# Fitting a nanobody to an archaeal DUF3303 protein

How does one binder satisfy oily side chains, positive charges and an exposed protein backbone at once? This site on an archaeal DUF3303 domain-containing protein presents all three across its helices and strands. Covering nonpolar surface is generally favorable, but polar groups stripped of water need new partners.

The target sequence: MDMTLAFLVFYKIRALSNQEKEDAKREWEDFKAKLPSDMRIIGEYEHAWGSDYNGVFILETDNMSSFLSWWPKFRDLTRWYVTETRTITCTKA

The starting nanobody: QVQLQESGGGLVQAGGSLRLSCAASGTISSNAIMGWYRQAPGKERELVASILSNGFANYADSVKGRFTISRDNAKNTVYLQMNSLKPEDTAVYYCAVIDLDGVLDEDDYFYWGQGTQVTVSS

Structure prediction before any mutation:
Amino acid sequence: MDMTLAFLVFYKIRALSNQEKEDAKREWEDFKAKLPSDMRIIGEYEHAWGSDYNGVFILETDNMSSFLSWWPKFRDLTRWYVTETRTITCTKA
Amino acid sequence: QVQLQESGGGLVQAGGSLRLSCAASGTISSNAIMGWYRQAPGKERELVASILSNGFANYADSVKGRFTISRDNAKNTVYLQMNSLKPEDTAVYYCAVIDLDGVLDEDDYFYWGQGTQVTVSS
Repeated sequence: MDMTLAFLVFYKIRALSNQEKEDAKREWEDFKAKLPSDMRIIGEYEHAWGSDYNGVFILETDNMSSFLSWWPKFRDLTRWYVTETRTITCTKA
Repeated sequence: QVQLQESGGGLVQAGGSLRLSCAASGTISSNAIMGWYRQAPGKERELVASILSNGFANYADSVKGRFTISRDNAKNTVYLQMNSLKPEDTAVYYCAVIDLDGVLDEDDYFYWGQGTQVTVSS
């Protein structure tokens, strides 16, 4: 049994048209619906103040194999508008 | 660009040991995950072990207690010590680097080595 890890994924996005924003949101929601059962997105937040990242989501995994298979699919899905990611990896306190 | 070079594979009797090494050339983010996968004939590639830059390691249930992953951050090298080897461990072993930080529009987020054959005879 592996310890639960949390990934705080900060992201930057390029400027998007309203149609692109709708497309990106739809793609993301569809992708989240296929999240493996040993993974959870426990929070999603958009930037208000204090940094130049556009948002952050918090993902937990009980299985590193699931996360490692998921990560490149996530990046491939979002590379047309996500210009940068920064990830903080945590153990659950 | 990151290039991975595995070494240390070979033929060994059941109960024996092998140590795999994988050196990464190029720039790796400080937040990259390094790991080992294996693929037996007719089977899907599976994660064997992974290790974070701070040394936190994860293992597949089938290898816990027998395999140990470690890394040398100064050399960008990951190792897999395989003890108490079984015929079921026979596979091509692949080194992998997974980059969780990306700032380039053409970033590759998952790098693979060429693989090294491990054969465990009974």

All structures and binding effects here are computed, not measured. Numbering is sequential along each chain and follows no antibody scheme.

At the start, the binder's CDR3 loop places L100 among target F7, F67, W71 and T87, and hydrogen-bonds to the target strand at T85 and T87. Binder I33 and L47 cover target M64 and L68. Each trial makes substitutions in the best binder so far, the incumbent. Residues belong to the binder unless marked as the target's.

## Trial 1: D101A/L104I

Does D101A/L104I gain or lose affinity relative to the starting design? It loses predicted affinity.

In CDR3, D101 lies against target R86 and hydrogen-bonds to the backbone of target T87. Alanine cannot make that side-chain bond and only grazes the strand. I104 reaches target R79 and T83 better than leucine does, but apparently not enough to compensate.

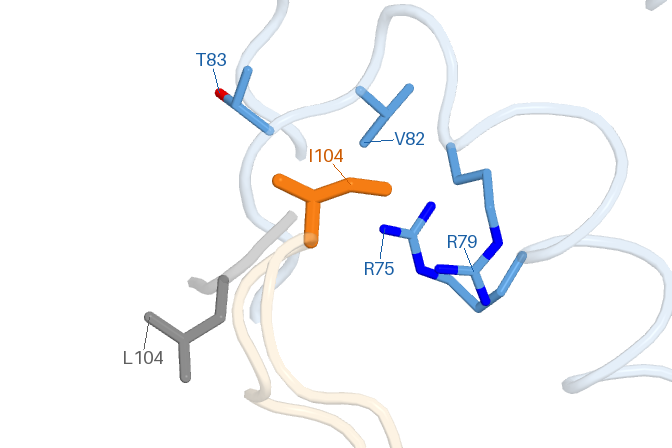
L104I near target R75, R79, V82 and T83, with the old side chain gray, the new one orange and target residues blue. Only one of the repeated predictions is pictured each time, with dashes for its possible hydrogen bonds; the description keeps to bonds found in a majority of the models.

## Trial 2: I33L/N58D

Does I33L/N58D sacrifice binding strength? Yes, predicted strength falls.

Leucine at CDR1 position 33 keeps target M64 but loses target L68, so isoleucine's branching may fit this patch better. In CDR2, D58 still touches target M64, though a charge beside methionine could carry its own cost.

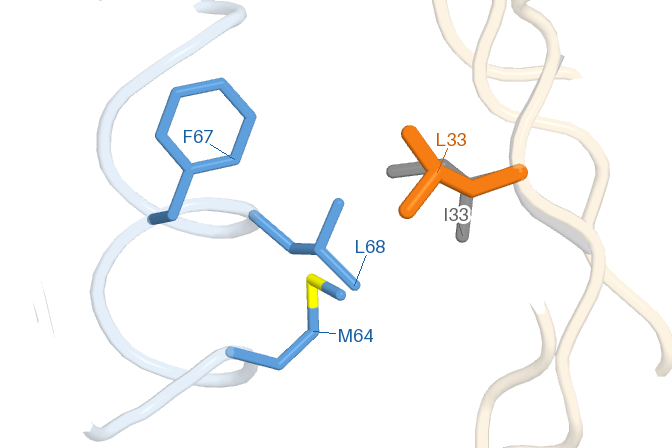
I33L beside target M64, F67 and L68.

## Trial 3: G102N/L104E

With G102N/L104E, is binding tightened or loosened? Tightened, by the prediction, and this becomes the incumbent.

G102's backbone bonding to target T85 disappears, and neither new CDR3 residue holds a steady contact. Elsewhere, L52 meets target T89 and D101 hydrogen-bonds to target T85, while I33 and L47 leave target L68. These contacts do not clearly explain the gain, although glutamate may tolerate water better than a leucine that only skims target T83.

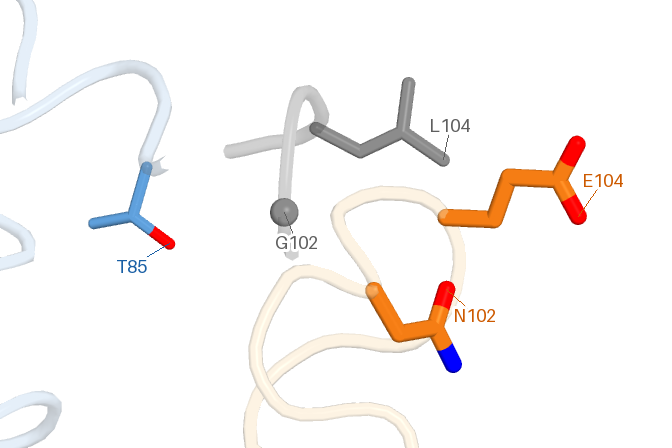
G102N/L104E with target T85.

## Trial 4: V103S/E106Q/F110I

Does V103S/E106Q/F110I hold the target more firmly than the incumbent does? Yes, more firmly as modelled, and all three CDR3 substitutions are carried forward.

I110 settles against target P72, which phenylalanine only brushes. Q106 gains a backbone hydrogen bond to target R79, while position 103 stays peripheral. L100 also recovers its backbone bonds to target T85 and T87. The loop seems better seated, though no single substitution can be credited.

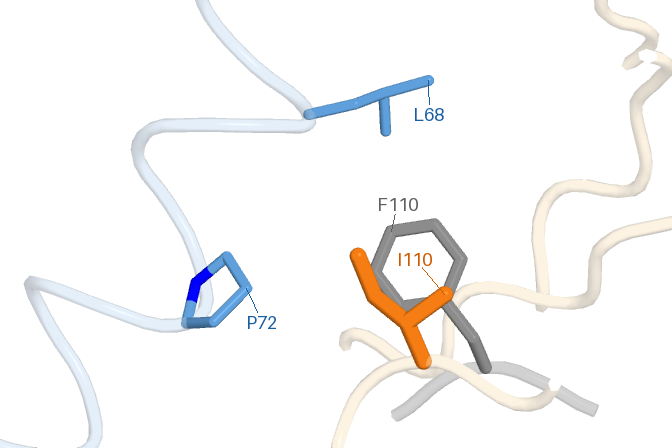
F110I beside target L68 and P72.

## Trial 5: F56Y/N102V

How does F56Y/N102V rate as a change to binding? Very harmful, according to the prediction.

In the current incumbent, N102 is engaged, hydrogen-bonding to target W71 and R75. Valine keeps the backbone bonds to target T85 but has no polar side chain to replace the amide, a plausible cost. CDR2's Y56 touches target M3 and L5 as phenylalanine does, yet its added hydroxyl may also contribute.

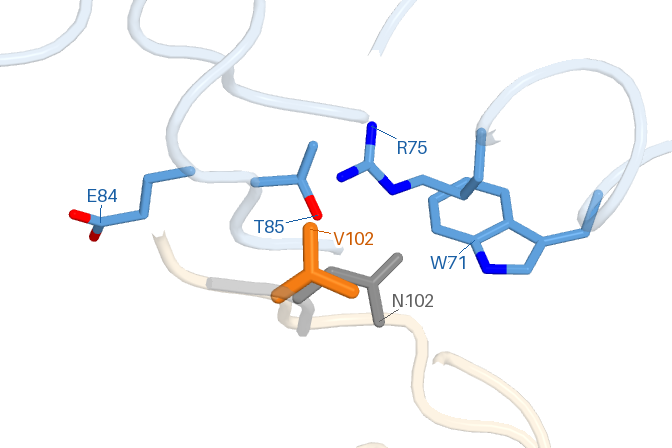
N102V among target W71, R75, E84 and T85.

## Trial 6: N31S/N102V/I110F

Is N31S/N102V/I110F a gain-of-binding variant? No, it is predicted to lose binding.

Valine again forfeits the hydrogen bonds to target W71 and R75, strengthening the suspicion that they matter. In CDR1, S31 touches target T87 without asparagine's bond to its backbone. F110 still meets target P72, but Q106 loses its backbone bond to target R79.

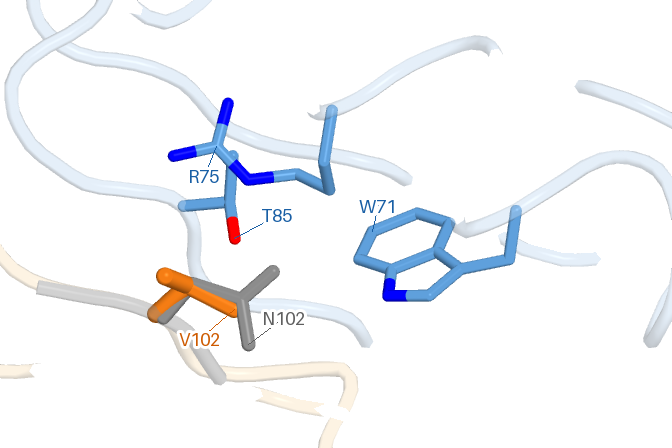
N102V with target W71, R75 and T85.

## Trial 7: F56Y/D99N/D101Y

Does affinity rise or fall with F56Y/D99N/D101Y? Predicted affinity falls steeply.

In the incumbent, F56 covers target M3 and L5, D99's backbone bonds to target W71, and D101 forms a salt bridge with target R86. The variant cannot be placed reliably on the target, so its contacts are unknown. Tyrosine cannot supply that salt bridge, which may be part of the cost.

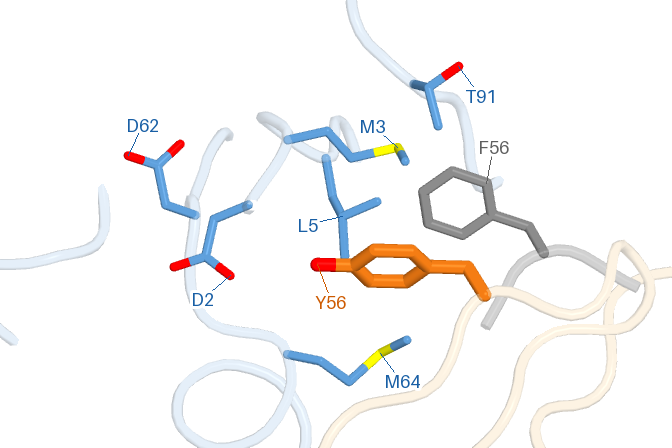
F56Y with target D2, M3, L5, D62, M64 and T91.

## Trial 8: I98V/I110F

Does I98V/I110F give up binding strength? Yes, computed strength drops.

In CDR3, V98 keeps target L68 and adds target W71, while F110 stays against target P72. The losses lie elsewhere: N102's hydrogen bond to target W71 and Q106's to target R79. The latter vanishes in both trials containing I110F, suggesting that the bulkier ring disturbs the loop.

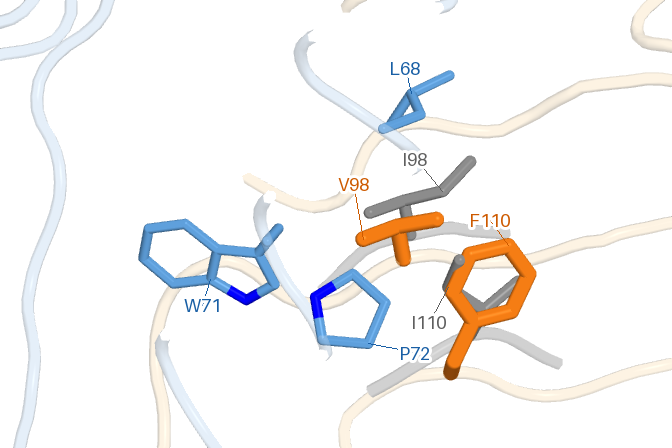
I98V/I110F beside target L68, W71 and P72.

## Trial 9: N31S/D107E

Does N31S/D107E tighten or loosen binding? It tightens modelled binding and becomes the incumbent.

The local contacts do not explain why. S31 trades a hydrogen bond to target T87 for simple contact, and CDR3's E107 loses aspartate's salt bridge with target R79. However, I33 regains target L68 and CDR2's L52 reaches target L5, so better nonpolar contact may outweigh the polar losses.

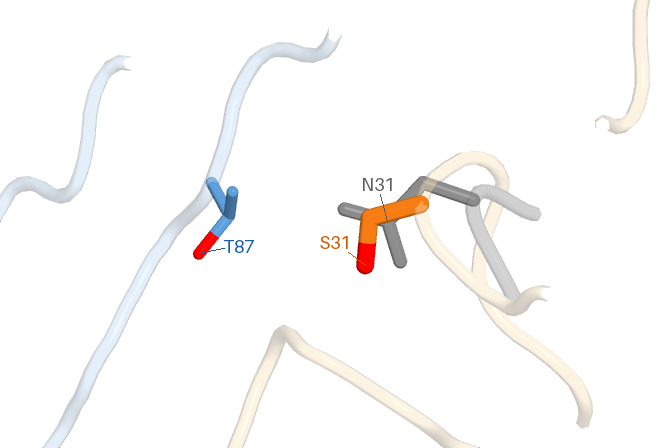
N31S next to target T87.

## Trial 10: I33W/Y109E

Is the target bound more firmly with I33W/Y109E? No, far less firmly in the prediction.

W33 keeps target M64 and reaches target L5, but abandons target L68, while L52 loses its own contact with target L5. In CDR3, Y109 lies across target P72 and R75. Glutamate leaves the proline and gains a salt bridge with target R79, but also approaches the negative target D76. Crowding and repulsion are both plausible costs.

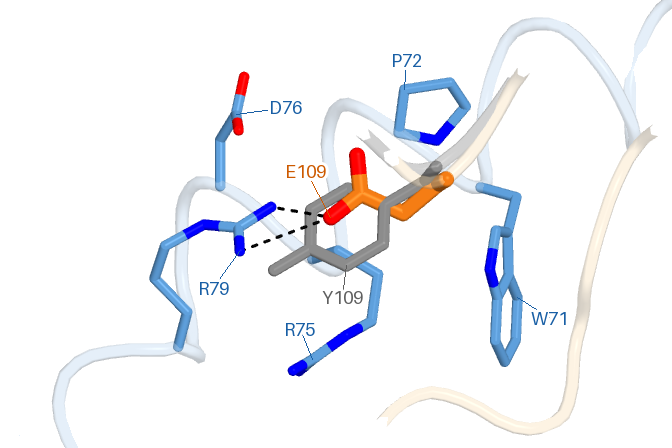
Y109E among target W71, P72, R75, D76 and R79.

## Trial 11: S50T/D101L

Is S50T/D101L beneficial or harmful to binding? Strongly harmful, as computed.

Leucine still touches target R86, but loses aspartate's salt bridge to it and the hydrogen bond to the backbone of target T87. CDR2's T50 makes closer contact with target M64. The whole binder shifts, and L100 loses target F7. Either substitution could drive the movement, though the result fits an anchoring role for D101.

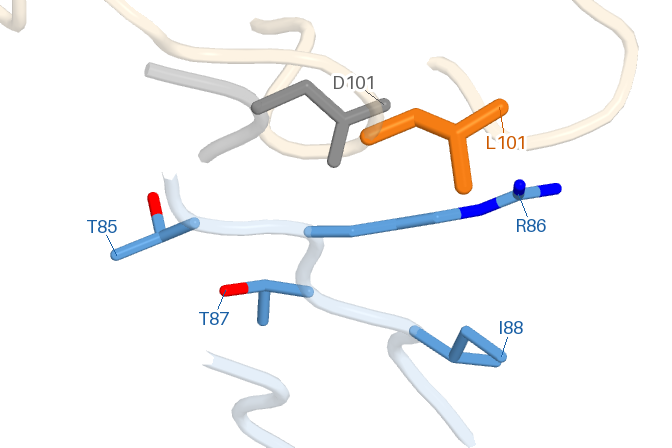
D101L along target T85, R86, T87 and I88.

## Trial 12: E107M/Y109H

Should E107M/Y109H count as a gain in binding? No, it brings a large predicted loss.

Position 107 hardly reaches target R79 with either side chain, though methionine removes a negative charge near that arginine. H109 retains target P72 but loses target R75, suggesting that the smaller ring covers this helix less well. L47 and L52 also lose target M64 and L5, respectively.

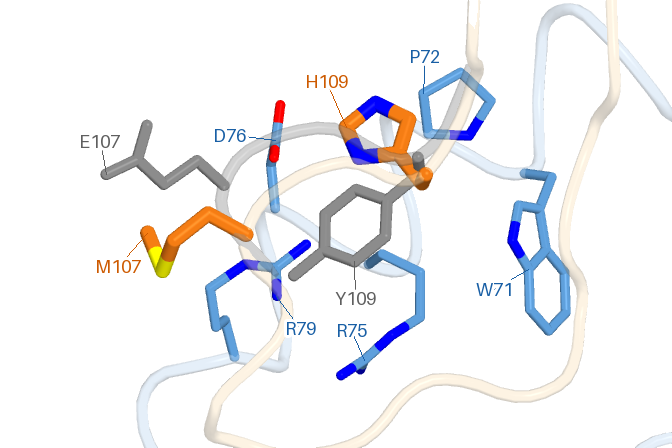
E107M/Y109H near target W71, P72, R75, D76 and R79.

## Trial 13: I33R/N102D

Does I33R/N102D gain or lose affinity against the incumbent? It loses a great deal of predicted affinity.

D102 gains a salt bridge with target R75 and further hydrogen bonding to target T85, but lets go of target W71. R33 brings charge to a nonpolar patch and loses target M64, as does L47, while L52 and F56 leave target L5. The new polar bonds apparently cannot offset this disruption.

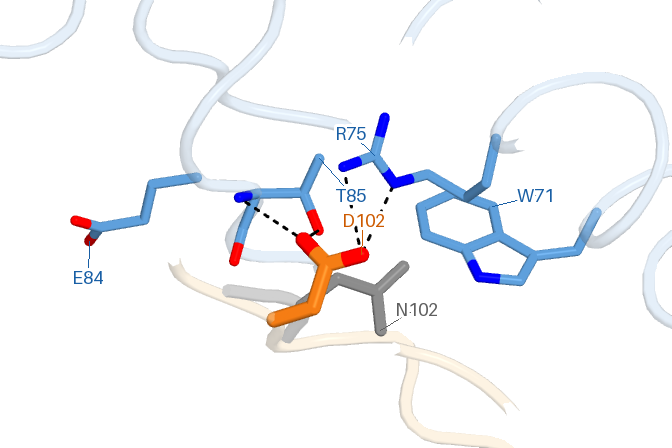
N102D among target W71, R75, E84 and T85.

## Trial 14: Q106K/Y109V

Is binding strength sacrificed with Q106K/Y109V? Yes, it is expected to weaken.

K106 loses the backbone bond to target R79 and puts a positive charge near that arginine, which may be unfavorable. V109 keeps target P72 and R75 and adds target W71, so its contacts show no obvious fault. Farther away, I33 loses target L68.

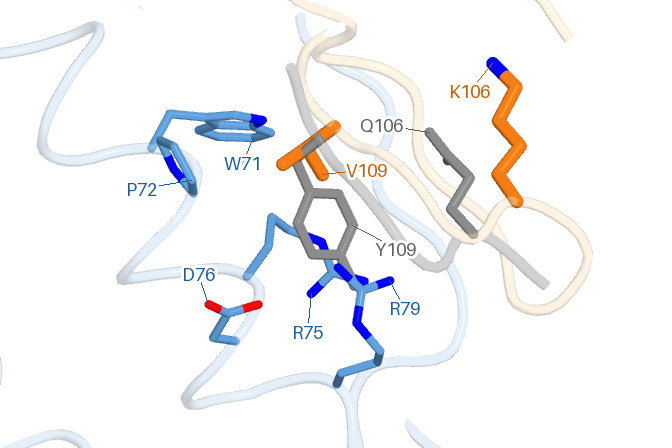
Q106K/Y109V near target W71, P72, R75, D76 and R79.

## Trial 15: L52I/L100T/E104D

With L52I/L100T/E104D, is binding tighter or looser? Much looser, by the prediction.

T100 preserves the backbone bonds to the strand but no longer reaches target F7. A shorter, polar side chain probably suits this aromatic pocket poorly. The cost may be shared, since I52 exchanges target L5 for target T89, whereas D104 keeps glutamate's backbone pairing with target T83.

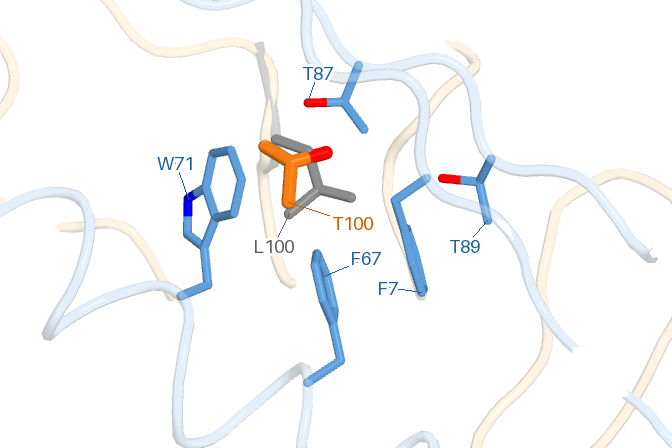
L100T among target F7, F67, W71, T87 and T89.

## Trial 16: F56S/D101Y/N102Y

Does F56S/D101Y/N102Y leave the target more firmly bound? No, modelled binding is far weaker.

Serine gives up F56's close contact with target L5 and T91. Y101 lies along the strand without the salt bridge to target R86 or the bond to target T87. Y102 touches more surface and bonds to target T78, but loses the hydrogen bonds to target W71 and R75. Added bulk seems a poor replacement for matched polar groups.

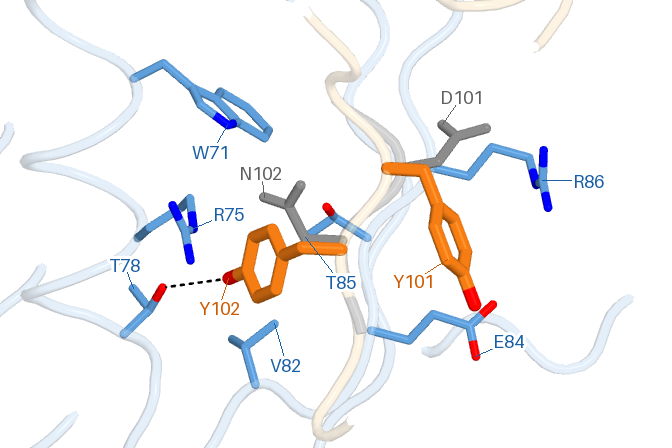
D101Y/N102Y with target W71, R75, T78, V82, E84, T85 and R86.

## What this target wants from a binder

The best design is the incumbent from trial 9, which carries N31S/G102N/V103S/L104E/E106Q/D107E/F110I and is predicted to bind far better than the start.

Its sequence: QVQLQESGGGLVQAGGSLRLSCAASGTISSSAIMGWYRQAPGKERELVASILSNGFANYADSVKGRFTISRDNAKNTVYLQMNSLKPEDTAVYYCAVIDLDNSEDQEDYIYWGQGTQVTVSS

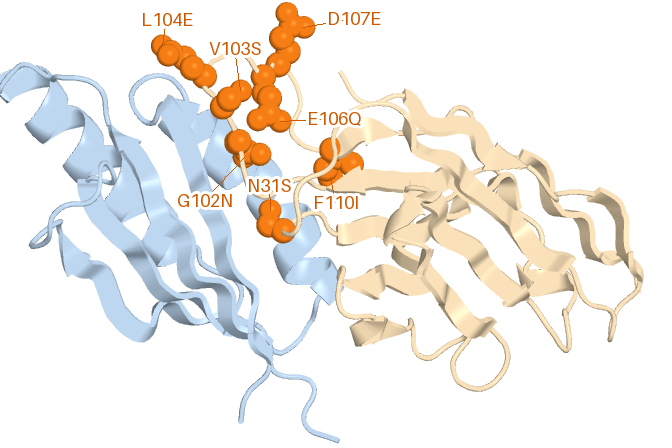
The final complex, with the target pale blue, the binder pale orange and side chains that differ from the start as orange spheres.

Every trial combines substitutions, so preferences at single positions remain inferences. The predictions favor a CDR3 with leucine at 100 in the pocket of target F7, F67 and W71, aspartate at 101 pairing with target R86, and asparagine at 102 bonding to target W71 and R75. Backbone bonds from L100, N102 and E104 fasten this loop along the target strand.

Around that core, they favor neutral Q106 near target R79, Y109 across target P72 and R75, and I110 against the same proline. Nonpolar I33 and framework L47 cover target M64 and L68, while L52 and F56 cover target L5.

The predictions disfavor designs that remove the acid at 101, put a small polar residue at 100, add bulk or charge at 33, or replace F56, N102 or Y109. A new salt bridge does not rescue the variants that also give up nonpolar contacts, so each substitution is best judged by what happens across the whole interface.